Client: The target is a DUF1573 domain-containing protein from Akkermansia.

Target sequence: MTTRLVILSGLLLCGSLASGKNELSFKETVVPVKVAPDQDSITASFPFTNTSGTPVTISKIHVSCDCTTAGAKDNKLTYAPGESGVISAVMKTGNFSGTVDKDMTVHANGSAYKLVIRAQIPDIIRMEPRKLEWARGEAAVPKTIKITISKELPVNLTTVDLTGDAFDYEPVTVKKGREYKIIVTPKSTARPAFNTIWVRTDSAVPRYKRQMGFLAIKEN

Starting minibinder: QESEDAEIAHKLMVELGLSKAELDQVVKQLGEKAEEIEEIEDEDEEDEEEYEFLIRFARKIEKYLKQ

Predicted starting complex, target first:
């Protein structure tokens, strides 16, 4: 027979005063956005309500990245008590890949509200590994970069080149538009060297037009 | 002014094990490639786009290296 000491919940709730300092109530402050493979910009919406008893005016929206612009929908800056609005943001996806967070800060009536776009950008082109390494003095054995391309966005590999001459390379088509490999062989491992390797495609989407890899002969 | 450029360079250093000297080589190599494009007499839209990519990416890494 036991244990009805749930009174501690009541004590913990003593500190649960509704925050009267935040006059805008945002439904979500982190908005995840799934990005289509060929989508070069995204829009995120941050709905809010003025839950205070006074008018609230948005004075400034600061973005941390030149890839992002943000504003109040319809350029409406002042909201009466109980009135709702939306902060709209546009982010250029550029060369980003994977999950990318971009912050903005809404200033209103002396308070600051942090909002986040969480862009989920697909990895259509996978380069594995992205860096090949040899130790100085290691046997100059060939190593392989595997390139796979998702069916979500059909593209073809067009060119492969290096920004130096420390390595030989052989692009190989395994399945056109889907799988390639690059067989890379150091010309010598006797001295440190570093080259970038460039893979270009026929994609019209900037983030998939090119991929960079790295080739290194490292000092021990 | 928070720079997104630091995230890219940091990721290259941590995840791929690129040293500061290797990142400096990347900046140099991107700049050299951009100069080659700038010397093309009949540049097209794809040449201009690649030039802008190279410059922007090199600047991202360069800002990280200078802090």
């Amino acid at each position: 027979m036991t244990t009805r000491l749930v009174i501690l919940s009541g004590l913990l709730l003593c500190g649960s005063l509704a925050s009267g300092k935040n006059e805008l109530s945002f439904k979500e402050t982190v908005v995840p956005v799934k990005v289509a493979p060929d989508q070069d910009s995204i829009t995120a919406s941050f709905p809010f309500t003025n839950t205070s008893g006074t008018p609230v005016t948005i004075s400034k929206i600061h973005v941390s990245c030149d890839c992002t612009t943000a504003g109040a929908k319809d350029n409406k800056l002042t909201y009466a008590p109980g009135e709702s609005g939306v902060i709209s943001a546009v982010m250029k996806t550029g060369n980003f890949s994977g999950t990318v967070d971009k912050d903005m800060t809404v200033h209103a009536n002396g308070s600051a509200y942090k909002l986040v776009i969480r862009a989920q950008i697909p990895d259509i082109i996978r380069m594995e590994p992205r860096k090949l390494e040899w130790a100085r003095g290691e046997a100059a054995v060939p190593k392989t970069i595997k390139i796979t391309i998702s069916k979500e966005l059909p593209v073809n590999l067009t060119t492969v080149d290096l920004t130096g001459d420390a390595f030989d390379y052989e692009p190989v088509t395994v399945k056109k538009g889907r799988e390639y490999k690059i067989i890379v062989t150091p010309k010598s491992t006797a001295r440190p060297a570093f080259n970038t390797i460039w893979v270009r495609t026929d994609s019209a989407v900037p983030r998939y037009k090119r991929q960079m890899g790295f080739l290194a002969i490292k000092e021990n | 002014q928070e720079s997104e450029d630091a995230e890219i360079a940091h990721k290259l250093m941590v995840e791929l094990g690129l040293s500061k000297a290797e990142l400096d080589q990347v900046v140099k190599q991107l700049g050299e490639k951009a100069e080659e494009i700038e010397e093309i007499e009949d540049e097209d839209e794809e040449d201009e786009e690649e030039y802008e990519f190279l410059i922007r990416f090199a600047r991202k890494i360069e800002k990280y290296l200078k802090q």

Consultant: All structures and binding changes here are computational predictions, not measurements.

Client: The first trial puts leucine in place of binder Glu2, which grazes target Ser64, and glutamine in place of Phe53, which rests against target Trp198 and Arg210. What happens?

Consultant: The pair is computed to be strongly unfavorable. Leu2 makes a backbone hydrogen bond with target Asp66, while Gln53 hydrogen-bonds to Arg210 but leaves Trp198. Losing aromatic packing may outweigh both bonds.

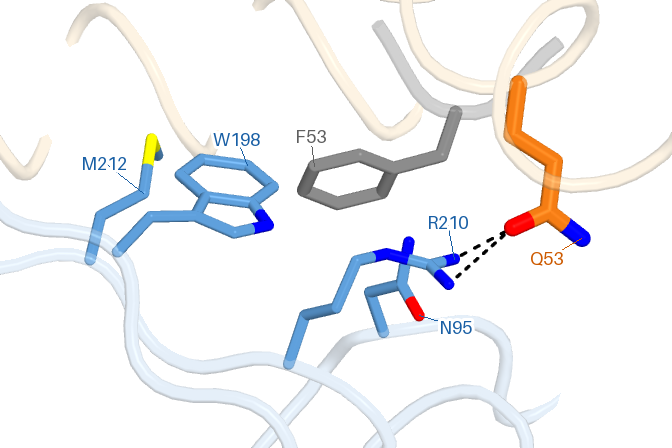
Glutamine in place of Phe53, with the old side chain gray, the new orange, and target Asn95, Trp198, Arg210 and Met212 blue. Only one of the repeated predictions is pictured each time, with dashes for its possible hydrogen bonds; the text follows the consensus of the predictions, so the two can differ.

Client: What about aspartate in place of Glu2 and serine in place of Glu22, which salt-bridges target Lys131 and touches target Phe194?

Consultant: That is computed to be very unfavorable, with no reliable binding arrangement. Serine may be too short for those contacts, though either swap could be responsible.

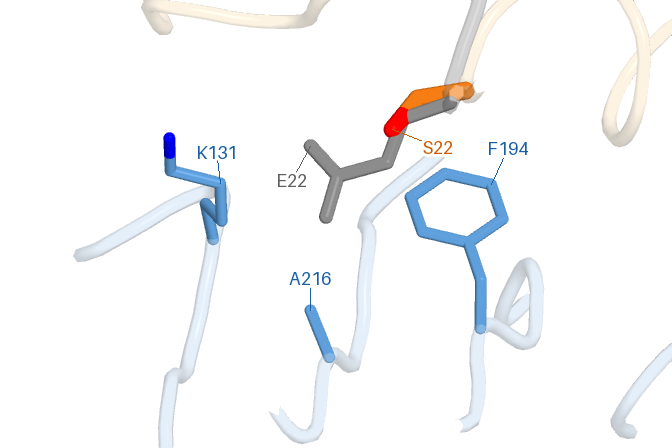
Serine in place of Glu22, near target Lys131, Phe194 and Ala216.

Client: And proline in place of Ala6, which has no stable target contact, with valine in place of Leu30, which leans on target Trp198?

Consultant: This is computed to be favorable and becomes the current lead. Pro6 makes no lasting contact and Val30 only brushes Trp198, so the contacts leave the gain unexplained.

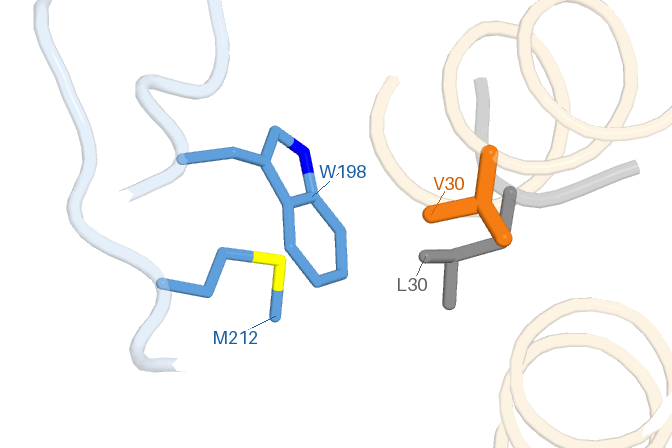
Valine in place of Leu30, near target Trp198 and Met212.

Client: Next comes glutamine in place of Leu23, which lacks a steady target partner, and tyrosine in place of Leu54, which touches target Trp198.

Consultant: Computed to be favorable, both swaps join the current lead. Tyr54 keeps the Trp198 contact, and Gln23 has no steady partner. The binder shifts, bringing its Ile8, Leu12 and Met13 against target Phe96, Arg130 and Phe214 respectively, while its Glu22 loses the salt bridge. Broader packing may explain the gain, but neither swap can be credited alone.

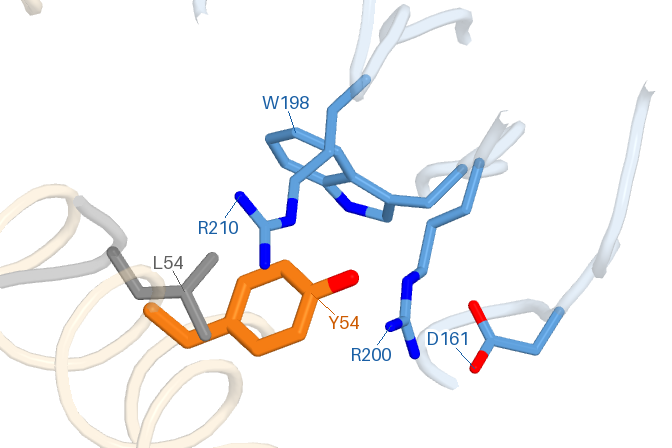
Tyrosine in place of Leu54, near target Asp161, Trp198, Arg200 and Arg210.

Client: How about valine in place of Glu15, which has no regular target contact, and isoleucine in place of Phe57, which lies against target Trp198 and Met212?

Consultant: Against the current lead, this is computed to be highly unfavorable. Neither new residue holds a target contact. Isoleucine probably lacks the ring's reach across that hydrophobic patch.

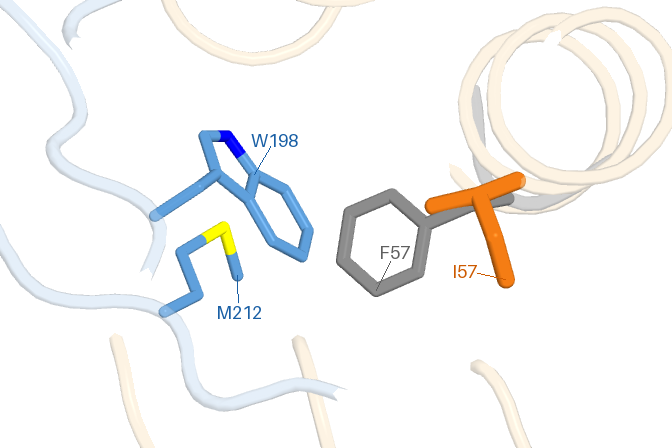
Isoleucine in place of Phe57, near target Trp198 and Met212.

Client: And histidine in place of that same Phe57, with arginine in place of Glu22, which now touches only target Phe194?

Consultant: The result is computed to be sharply unfavorable, and no dependable pose emerges. Arginine might repel target Lys131, and histidine may be too polar for the patch.

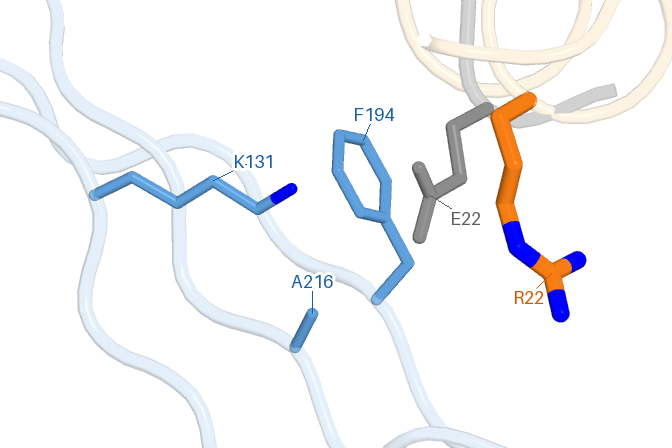
Arginine in place of Glu22, overlaid on the earlier pose beside target Lys131, Phe194 and Ala216.

Client: What of arginine in place of Val14, which has no steady target partner, and histidine in place of Val30, now settled against target Trp198?

Consultant: Together they are computed to be strongly unfavorable, leaving the binder's placement uncertain. A polar ring may fit poorly at position 30, but there are no contacts to confirm it.

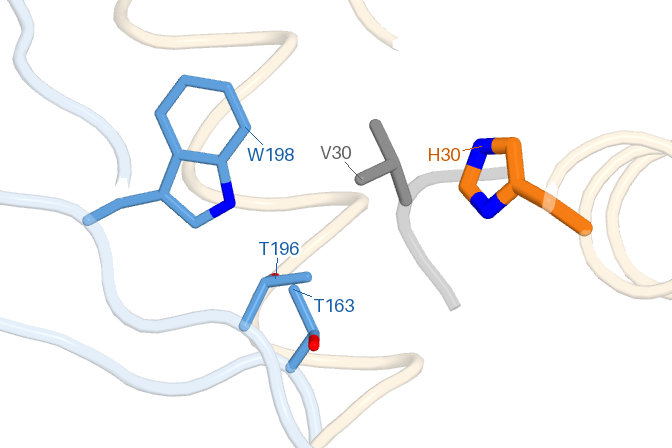
Histidine in place of Val30, overlaid on the earlier pose beside target Thr163, Thr196 and Trp198.

Client: Binder Glu49 salt-bridges target Lys209 and Arg210. What follows from aspartate in place of Glu49, plus tryptophan in place of Phe57 on the Trp198 patch?

Consultant: This trial is computed to be unfavorable. Trp57 keeps both of phenylalanine's partners, but Asp49 scarcely reaches Arg210, and binder Leu12 leaves target Phe214. Lost salt bridges or the bulkier ring could be the cost.

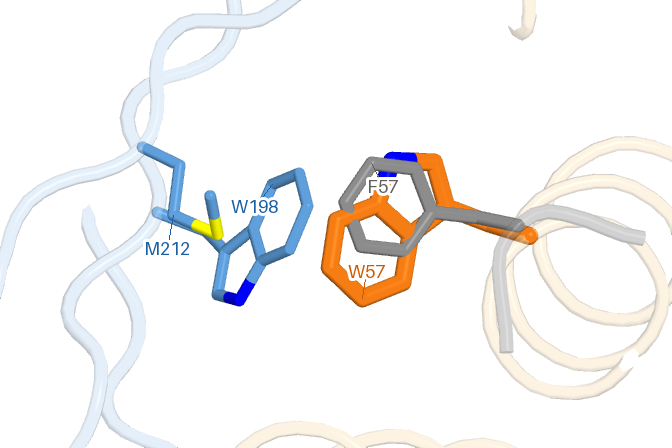
Tryptophan in place of Phe57, near target Trp198 and Met212.

Client: Then there is tryptophan in place of Leu12, which touches target Arg130 and Phe214, and isoleucine in place of Val26, which sits on target Phe194, Thr196 and Phe214.

Consultant: These are computed to be unfavorable. Both keep their partners and Trp12 adds target Met212, yet binder Met13, Leu16 and Gln29 each lose a contact. The extra bulk may displace neighbors.

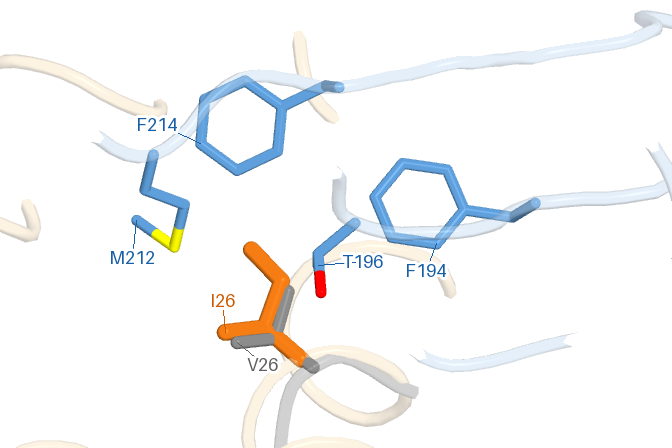
Isoleucine in place of Val26, near target Phe194, Thr196, Met212 and Phe214.

Client: What about tyrosine in place of both Glu7, which grazes target Lys102, and Lys33, which salt-bridges target Asp161 and touches target Thr163?

Consultant: The effect is computed to be roughly neutral, so the current lead stays. Tyr7 has no stable contact, and Tyr33 keeps only Thr163. Binder Glu49 loses its salt bridges while Glu50 gains one to target Arg210, perhaps compensating in part.

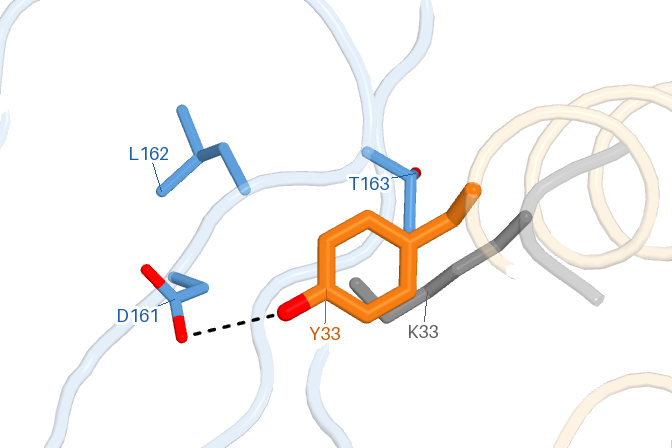
Tyrosine in place of Lys33, near target Asp161, Leu162 and Thr163.

Client: Binder Val30 and Phe57 share target Trp198. How does asparagine in place of Val30 fare with isoleucine in place of Phe57?

Consultant: It is computed to be very unfavorable. Asn30 hydrogen-bonds to Trp198, and Ile57 touches that ring but misses target Met212. A polar bond seems a poor substitute for hydrophobic coverage here.

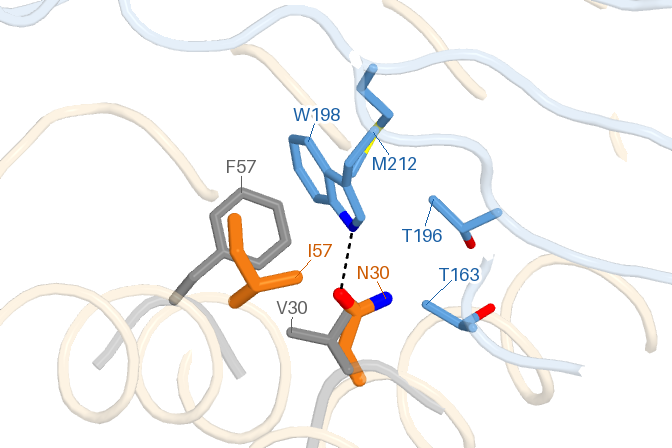
Asparagine in place of Val30 and isoleucine in place of Phe57, near target Thr163, Thr196, Trp198 and Met212.

Client: And valine in place of Met13, which contacts target Phe214, with proline in place of Glu22, which contacts target Phe194?

Consultant: That combination is computed to be highly unfavorable, without a trustworthy pose. Proline may disturb the binder's second helix, and valine may fall short of Phe214.

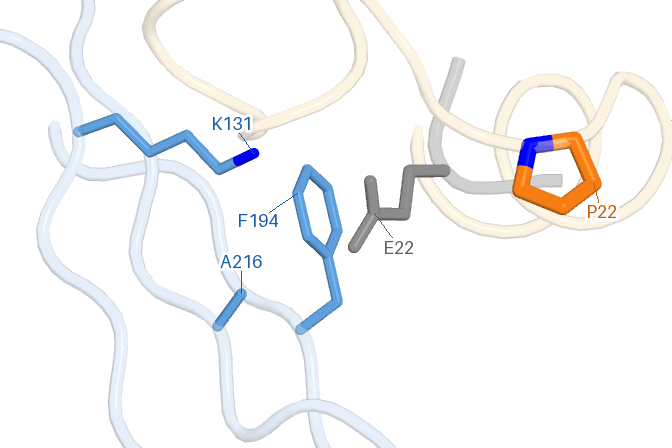
Proline in place of Glu22, overlaid on the earlier pose beside target Lys131, Phe194 and Ala216.

Client: What of isoleucine in place of Val30 and histidine in place of Tyr54, where both old residues touch target Trp198?

Consultant: The swaps are computed to be unfavorable. Both still meet Trp198, but binder Leu12 and Met13 lose target Phe214, suggesting that repacking here unsettles the first helix.

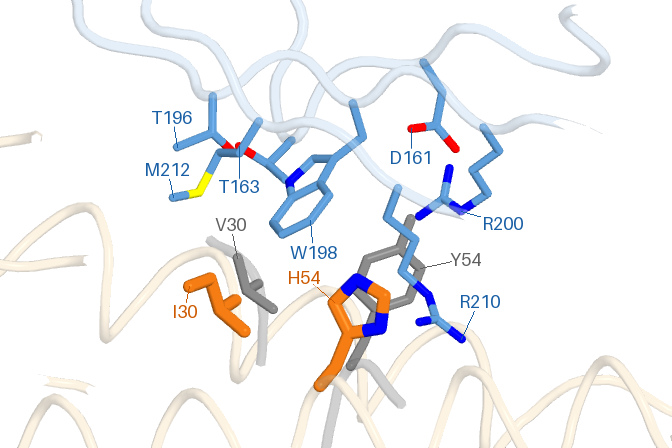
Histidine in place of Tyr54 and isoleucine in place of Val30, near target Asp161, Thr196, Trp198 and Arg200.

Client: Binder Glu49 pairs with target Lys209 and Arg210, while binder Glu50 pairs with target Arg200 near the like-charged Asp161. What about aspartate in place of Glu49 and arginine in place of Glu50?

Consultant: Binding is computed to be about unchanged, and neither swap is kept. Asp49 bridges to Arg200 and Arg210. Arg50 lies against target Thr159 and Arg200 and pairs with Asp161, which loses its bridge to binder Lys33. These trades probably cancel.

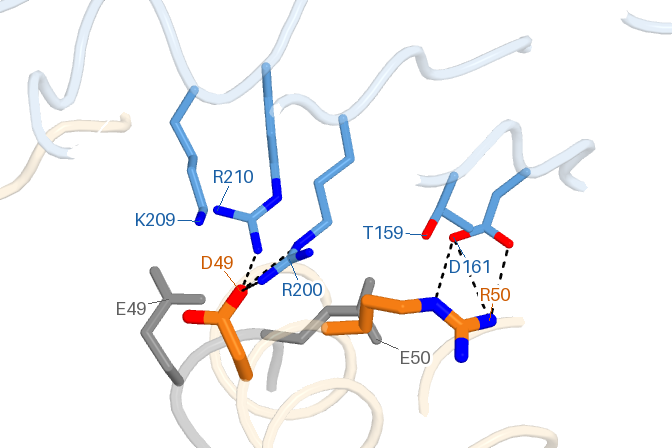
Arginine in place of Glu50 and aspartate in place of Glu49, near target Thr159, Asp161, Arg200, Lys209 and Arg210.

Client: Consider glutamate in place of Asp5, which touches target Phe96 and salt-bridges target Lys102, and phenylalanine in place of Leu18, which nestles against target Lys131, Phe194 and Phe214.

Consultant: The pair is computed to be strongly unfavorable. Glu5 trades those contacts for a hydrogen bond to target Asn95. Phe18 keeps its partners, but binder Leu16 loses its backbone bond to Lys131. Both loop positions may prefer the smaller residue.

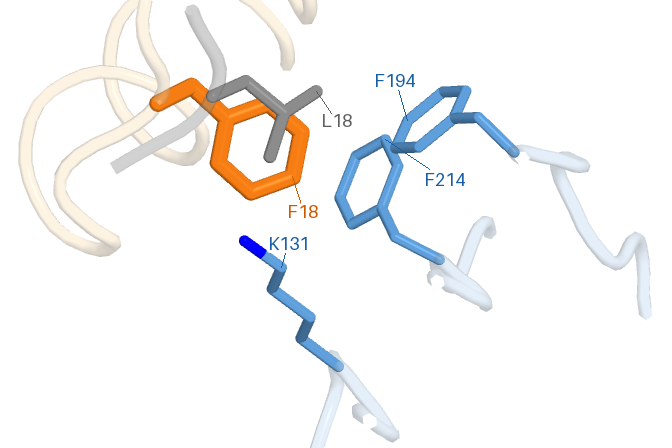
Phenylalanine in place of Leu18, near target Lys131, Phe194 and Phe214.

Client: Binder Leu16 also touches target Arg130 and Phe214, and binder Gln29 hydrogen-bonds to target Thr163 and the Phe194 backbone. What happens with tryptophan in place of Leu16 and serine in place of Gln29?

Consultant: This is computed to be very unfavorable. Trp16 keeps the packing but loses the backbone bond, Ser29 bonds to target Thr196 instead, and binder Leu12 and Met13 leave Phe214. Crowding and serine's shorter reach are both plausible causes.

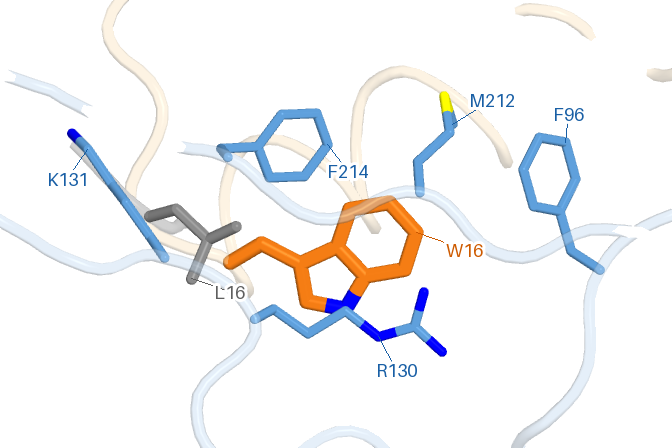
Tryptophan in place of Leu16, near target Phe96, Arg130, Lys131, Met212 and Phe214.

Client: Which design comes out best overall?

Consultant: The one carrying Pro6, Gln23, Val30 and Tyr54. It is computed to be far more favorable than the start, with a confidently predicted interface.

Its sequence: QESEDPEIAHKLMVELGLSKAEQDQVVKQVGEKAEEIEEIEDEDEEDEEEYEFYIRFARKIEKYLKQ

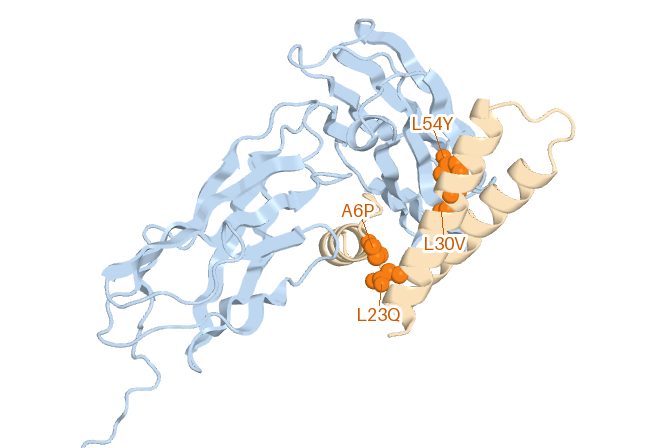
The final complex, with the target pale blue, the binder pale orange and side chains changed from the start as orange spheres.

Client: So what does this target want from a binder?

Consultant: The predictions favor closely fitted hydrophobic packing on two patches of the target's strands, though paired swaps make single-position preferences tentative. Around target Phe194 and Phe214, they favor medium-sized nonpolar side chains: binder Leu12, Met13, Leu16, Leu18 and Val26. Around target Trp198 and Met212, they favor a small nonpolar Val30 beside the aromatic Phe53, Tyr54 and Phe57.

At the edges, they favor keeping binder Asp5 by target Lys102, Glu22 against Phe194, and the long hydrogen-bonding Gln29. Salt bridges from binder positions 33, 49 and 50 appear more negotiable. The predictions argue against removing the rings at 53 or 57, placing polar residues at 30, putting proline at 22, or enlarging the residues around Phe214.